Client: The target is the ATP-dependent Clp protease adapter protein ClpS, from Gammaproteobacteria.

Its sequence is: MGKTSDRLDEQHLAEEQVKDAVRPPSMYKVILINDDYTPMEFVIDVLQKFFSYDVERATQLMLRVHYQGKAVCGIYTAEVAETKAVHVNRYARENEHPLLCTLEKA

The starting nanobody is: QWQLVESGGGLVQAGGSLRLSCTASGFTSSELIMGWYRQTAGNEREWVAFIIPTGIRVYADSVKGRFTISRDNAKNTVYLQMNSLKPEDTAVYYCAADRFNRPSEDHWGQGTPVTVSS

Backbone model:
């Protein structure tokens, strides 16, 4: 940061930065993938713990994962989506389950 | 060895009602997820409604508000009450069951046809 406060650089940078004013963030789907070993109750727990679903909605989404092979758990900015996927995968491994949480650009 | 037996299908006029039932035999635990899929000609099976051991019921958006799933644990039977039926509800309805929180062991019934005439 800022001890390179060369006045010419700051003025020049200000003039060059106007053109990028509108750029929405990239959004990512956070997806759970079905497997034959992770208990369904654990998937419900994950959905409540990391995605703030109530138990009814978490159960509906768990059944979608089980019967359709995968389900989108939410859509977030890249940083938030990555954090959720990392936390879910870590939690699953800590509980010795192979549950996989992946990302897909929305 | 356990199996699922559906009943209650048939022909009904649009706007009418039917009640499907599905009885699981050979397994008497309240540990089952039970519910219904349906399949129209040439399409994949789509899930309709399920009930899990805790009593939570979930519905596909296309049937929410019109269909009600319920369970009688003493009879190992699940019911699907289908109201306000539409021609697009025409399908073969399959009962499905699986173990909750155990290695998956999917079981399917033989299917019961439902036809909704306009």

Consultant: All the structures and binding effects here are predicted by computation rather than measured in a laboratory.

Client: Numbering sequentially along each chain, what does V58R do in the binder's CDR2?

Consultant: It makes binding less likely, by the model. Val58 rests against Thr59 and Gln60 on a target helix, whereas the arginine mutant cannot be placed reliably. A long, charged side chain probably fits poorly where compact valine sits.

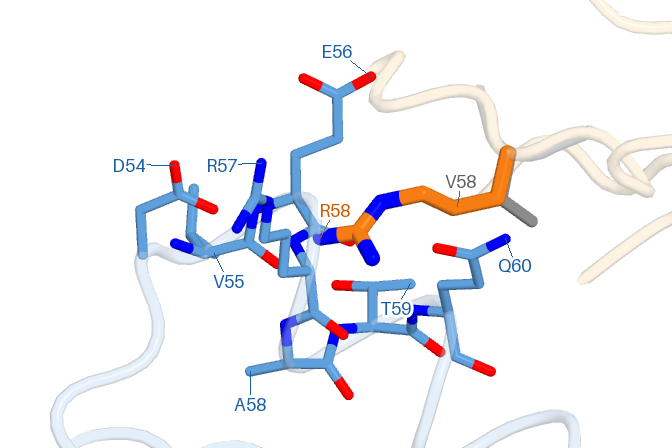
V58R overlaid on the earlier pose, with the old side chain gray, the new one orange and target residues, including Thr59 and Gln60, blue. In every panel, a dashed line is a polar contact in that particular model; the text goes by what most predictions agree on, which may be fewer bonds.

Client: And V58H, at the same position?

Consultant: This mutant is also less likely to bind, by the model. No dependable arrangement replaces valine's packing on target Thr59 and Gln60. Histidine is mostly uncharged, so bulk or polarity may be trouble enough. Val58 stays.

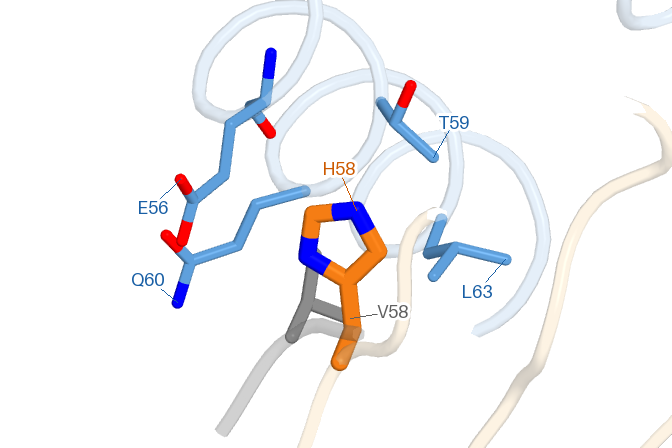
V58H beside target Glu56, Thr59, Gln60 and Leu63.

Client: What about F100R in CDR3?

Consultant: The model rates it less likely to bind. Phe100 lies against target Met40, and with arginine the binder's placement becomes uncertain. An aromatic ring presumably suits methionine's nonpolar side chain better than a charged group does.

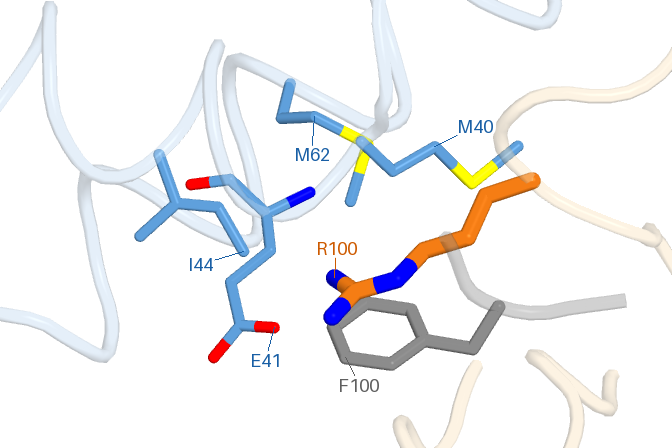
F100R overlaid on the earlier pose, with target Met40, Glu41, Ile44 and Met62.

Client: How does D106Q fare, further along CDR3?

Consultant: It is far more likely to bind, by the model, and becomes the running best. Asp106 hydrogen-bonds to target His66, while Gln106 leans on target Tyr67. The longer, neutral side chain may lie more comfortably against that ring, though the whole binder shifts too, so the gain need not be local.

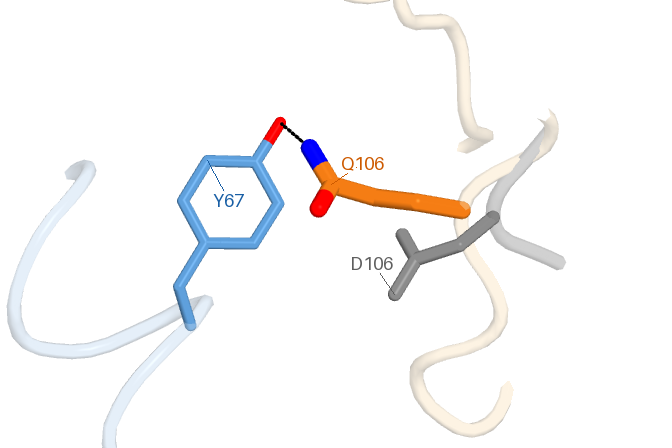
D106Q with target Tyr67, the two binders superimposed.

Client: With Gln106 in place, what does V58A do?

Consultant: Binding becomes far less likely, by the model. Val58 now touches target Glu56, Thr59 and Gln60, and the alanine mutant has no trustworthy placement. Since smaller and larger replacements both lose, this spot seems to favor valine's size and branched shape.

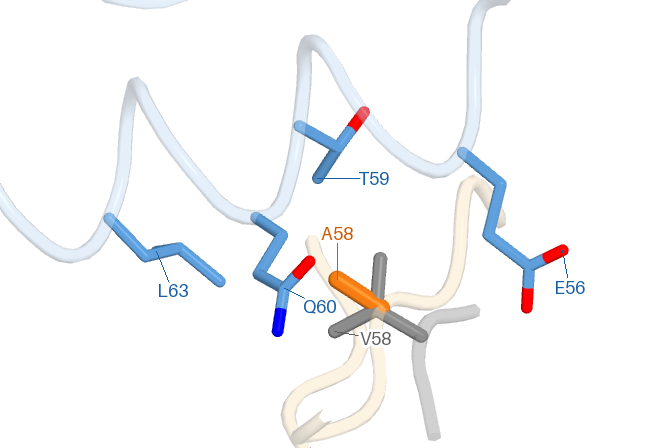
V58A with target Glu56, Thr59, Gln60 and Leu63.

Client: What happens with T54Y in CDR2?

Consultant: By the model, it is much less likely to bind. Thr54 only grazes target Glu41, whereas tyrosine presses against it and forms a hydrogen bond. Those contacts don't explain the loss, and they show that an added bond need not improve a design.

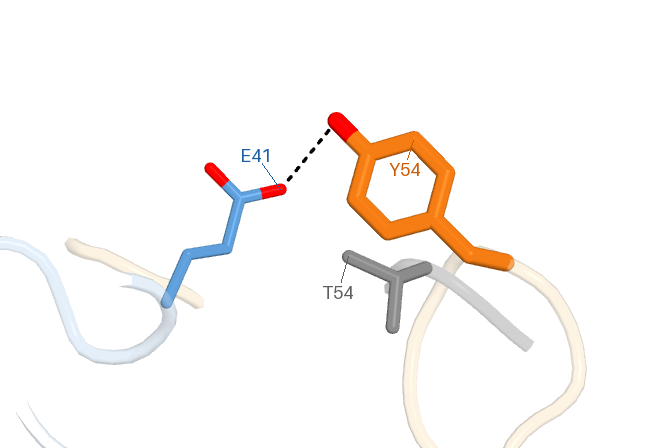
T54Y next to target Glu41.

Client: And R99Y in CDR3?

Consultant: That mutant is more likely to bind, by the model, so the running best now carries D106Q+R99Y. Arg99 just brushes target His66, and Tyr99 just brushes target Met40. Elsewhere, binder Pro103 gains contact with target Asp36, and binder Ser104 with His66. The benefit may therefore be indirect, through how the loop sits.

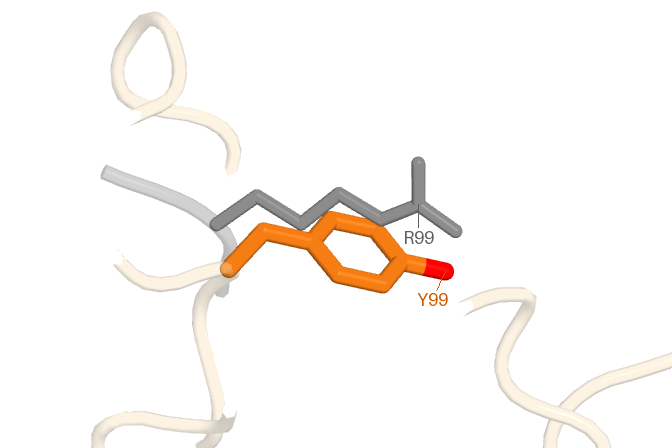
R99Y, with no target residue near enough to be drawn.

Client: What about its neighbor, with D98S?

Consultant: The modelled chance of binding falls sharply. Asp98 hydrogen-bonds to target His66 and Tyr67 and also packs against the tyrosine. With serine, no reliable complex emerges. Serine is shorter and uncharged, and probably cannot bridge those side chains as the carboxylate does.

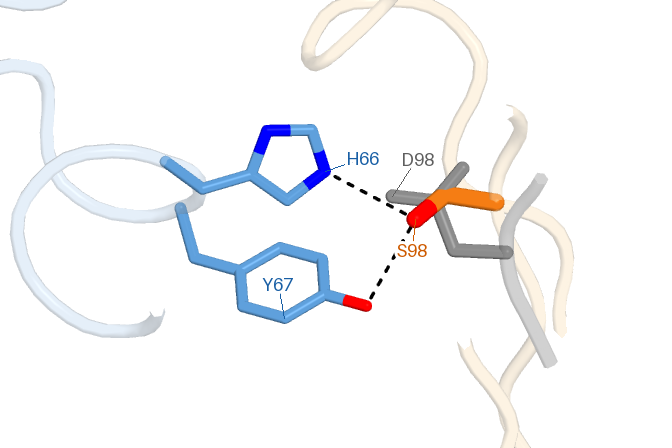
D98S with target His66 and Tyr67.

Client: Does Y59M in CDR2 make a difference?

Consultant: It is about as likely to bind, by the model. Tyr59 skims target Glu56 and Gln60, while Met59 hydrogen-bonds to Glu56 through its own backbone. Such a bond needs no particular side chain, which may explain the tolerance. The running best keeps Tyr59.

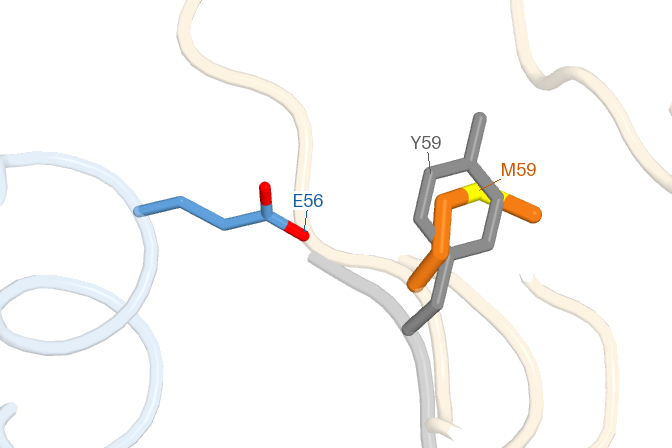
Y59M near target Glu56.

Client: How does N101Y do in CDR3?

Consultant: It comes out less likely to bind in the model. Asn101 nestles against target Met40 and hydrogen-bonds to its backbone and to target Glu41. Tyrosine keeps only a glancing touch on Glu41, perhaps being too large for that niche. Binder Asp61 also loses a salt bridge with target Arg57, and binder Ser104 leaves target His66.

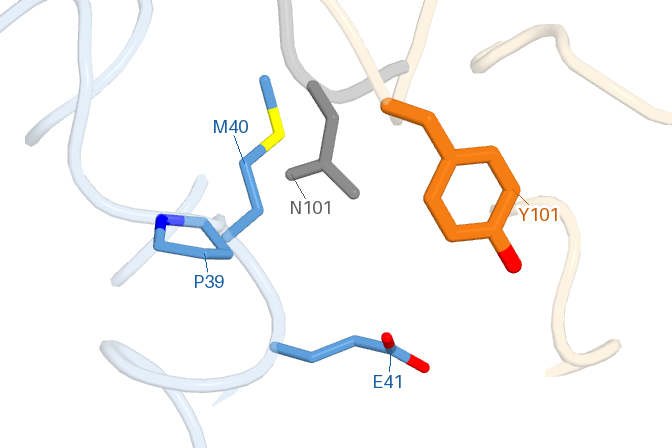
N101Y with target Pro39, Met40 and Glu41.

Client: And P103R, in the same loop?

Consultant: The model finds binding about equally likely, so Pro103 stays. Proline sits against Asp36 in a target loop. Arginine keeps that contact and adds a salt bridge to it, but binder Ser104 loses touch with target His66. The gain and loss may cancel, or the salt bridge may be worth little in water.

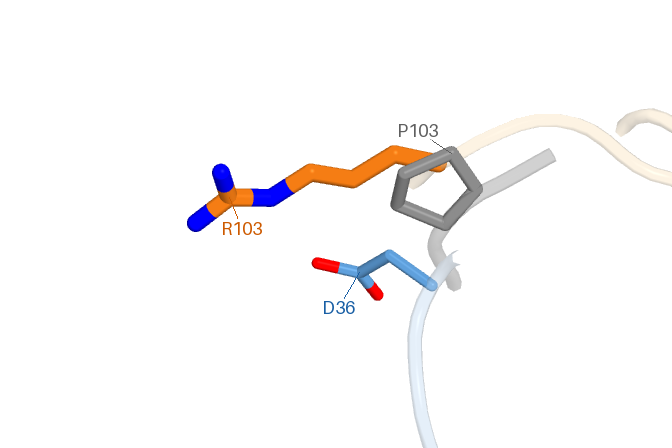
P103R beside target Asp36.

Client: Back at binder position 101, what does N101H do?

Consultant: This mutant is less likely to bind, by the model. Histidine gives up asparagine's bonds to target Met40 and Glu41, instead lying against target Asp36 and Tyr37 and bonding to the Asp36 backbone. Binder Ile33 and Pro103 gain contact with target His66, while Pro103 leaves Asp36 and binder Ser104 leaves His66. Both ring replacements forfeit asparagine's hydrogen bonds, suggesting that these matter.

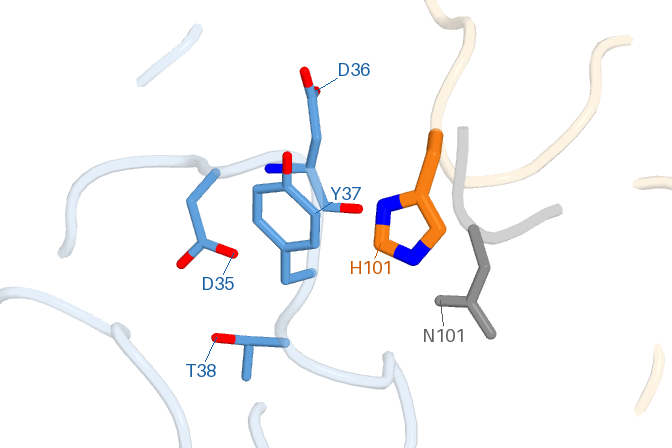
N101H with target Asp35, Asp36, Tyr37 and Thr38, the two binders superimposed.

Client: What about Y99M?

Consultant: The likelihood of binding is essentially unchanged, by the model. Tyr99 hardly reaches target Met40, and methionine makes only faint contact with Met40 and target His66. An aromatic ring seems unnecessary, so the earlier gain may owe more to removing arginine. Tyr99 is retained.

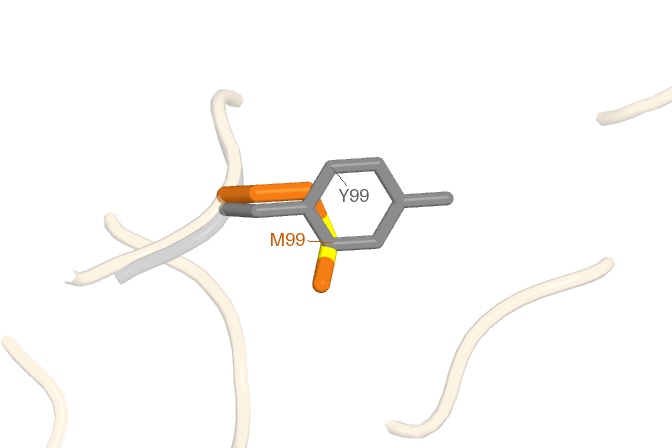
Y99M, with no target residue close enough to show.

Client: How does I33Y fare in CDR1?

Consultant: The model makes it far less likely to bind. Ile33 fits against target Met40 and Leu63, and the tyrosine mutant finds no convincing position. A bigger ring with a polar tip probably crowds this hydrophobic patch.

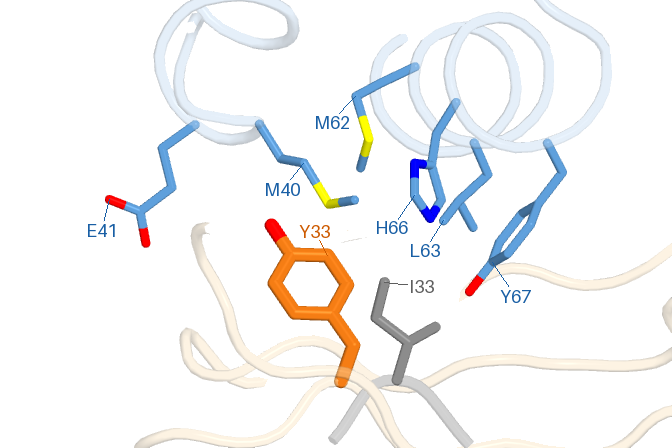
I33Y among target residues including Met40, Leu63, His66 and Tyr67.

Client: And I52T in CDR2?

Consultant: It is roughly as likely to bind as the running best, by the model. Ile52 touches target Thr59 and Leu63, while the smaller threonine keeps only Leu63, and the binder shifts. Its Ile33 and framework Trp47 reach target Tyr67, and Trp47 trades contact with target Gln60 for a hydrogen bond to target Gln68. Binder Val58 leaves target Glu56 and Thr59. These exchanges appear to balance, and Ile52 stays.

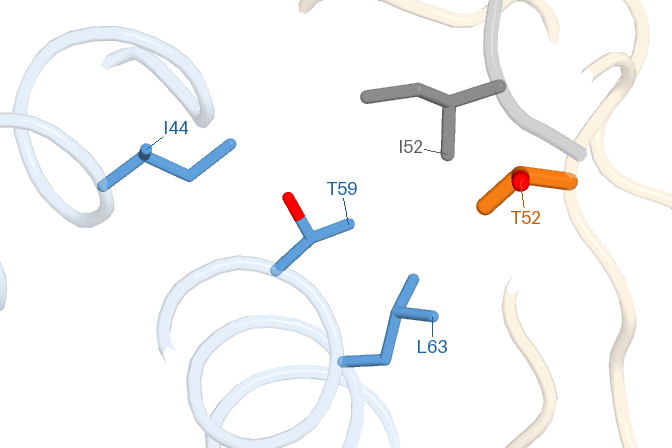
I52T with target Ile44, Thr59 and Leu63.

Client: What does S104R do in CDR3?

Consultant: It makes the nanobody more likely to bind, by the model, and joins the running best. Ser104 rests on target His66, whereas Arg104 lies against target Tyr67 and hydrogen-bonds to its backbone. Arginine's length plausibly lets it supply both a packing surface and a donor for the backbone carbonyl.

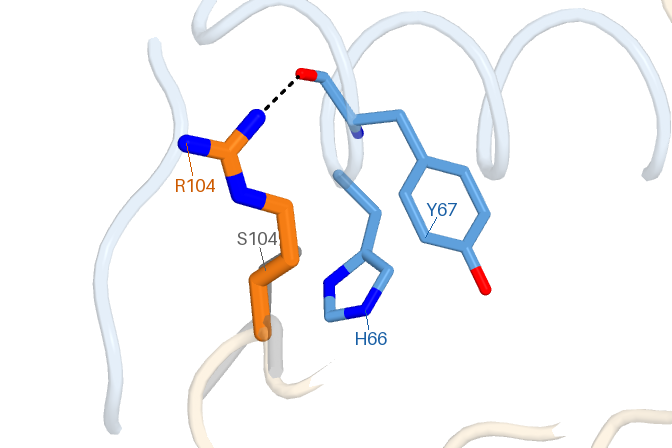
S104R with target His66 and Tyr67.

Client: Which design is best overall?

Consultant: The one carrying R99Y+S104R+D106Q, all in CDR3. By the model, it is far more likely to bind than the start, and its interface is predicted with confidence.

Its sequence is: QWQLVESGGGLVQAGGSLRLSCTASGFTSSELIMGWYRQTAGNEREWVAFIIPTGIRVYADSVKGRFTISRDNAKNTVYLQMNSLKPEDTAVYYCAADYFNRPREQHWGQGTPVTVSS

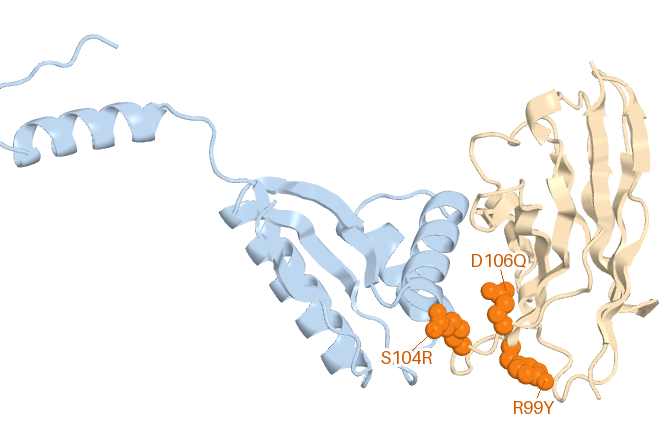
The whole final complex, with ClpS pale blue, the binder pale orange and the side chains changed by R99Y+S104R+D106Q as orange spheres.

Client: So what does ClpS want from a binder?

Consultant: The predictions favor nonpolar side chains of fitting size against its helices: binder Ile33 on target Met40 and Leu63, Phe100 on Met40, and Val58 on target Glu56, Thr59 and Gln60. They also favor short polar anchors, with binder Asp98 bonding to target His66 and Tyr67, and Asn101 to target Glu41 and the Met40 backbone. Longer side chains do well against Tyr67, namely binder Arg104 and Gln106, and binder position 99 prefers uncharged tyrosine or methionine to arginine.

Binder positions 52, 59 and 103 tolerate the changes tried. The predictions argue against resizing the binder's Val58, shortening its Asp98, or giving it arginine at 100, a ring at 101, or tyrosine at 33 or 54.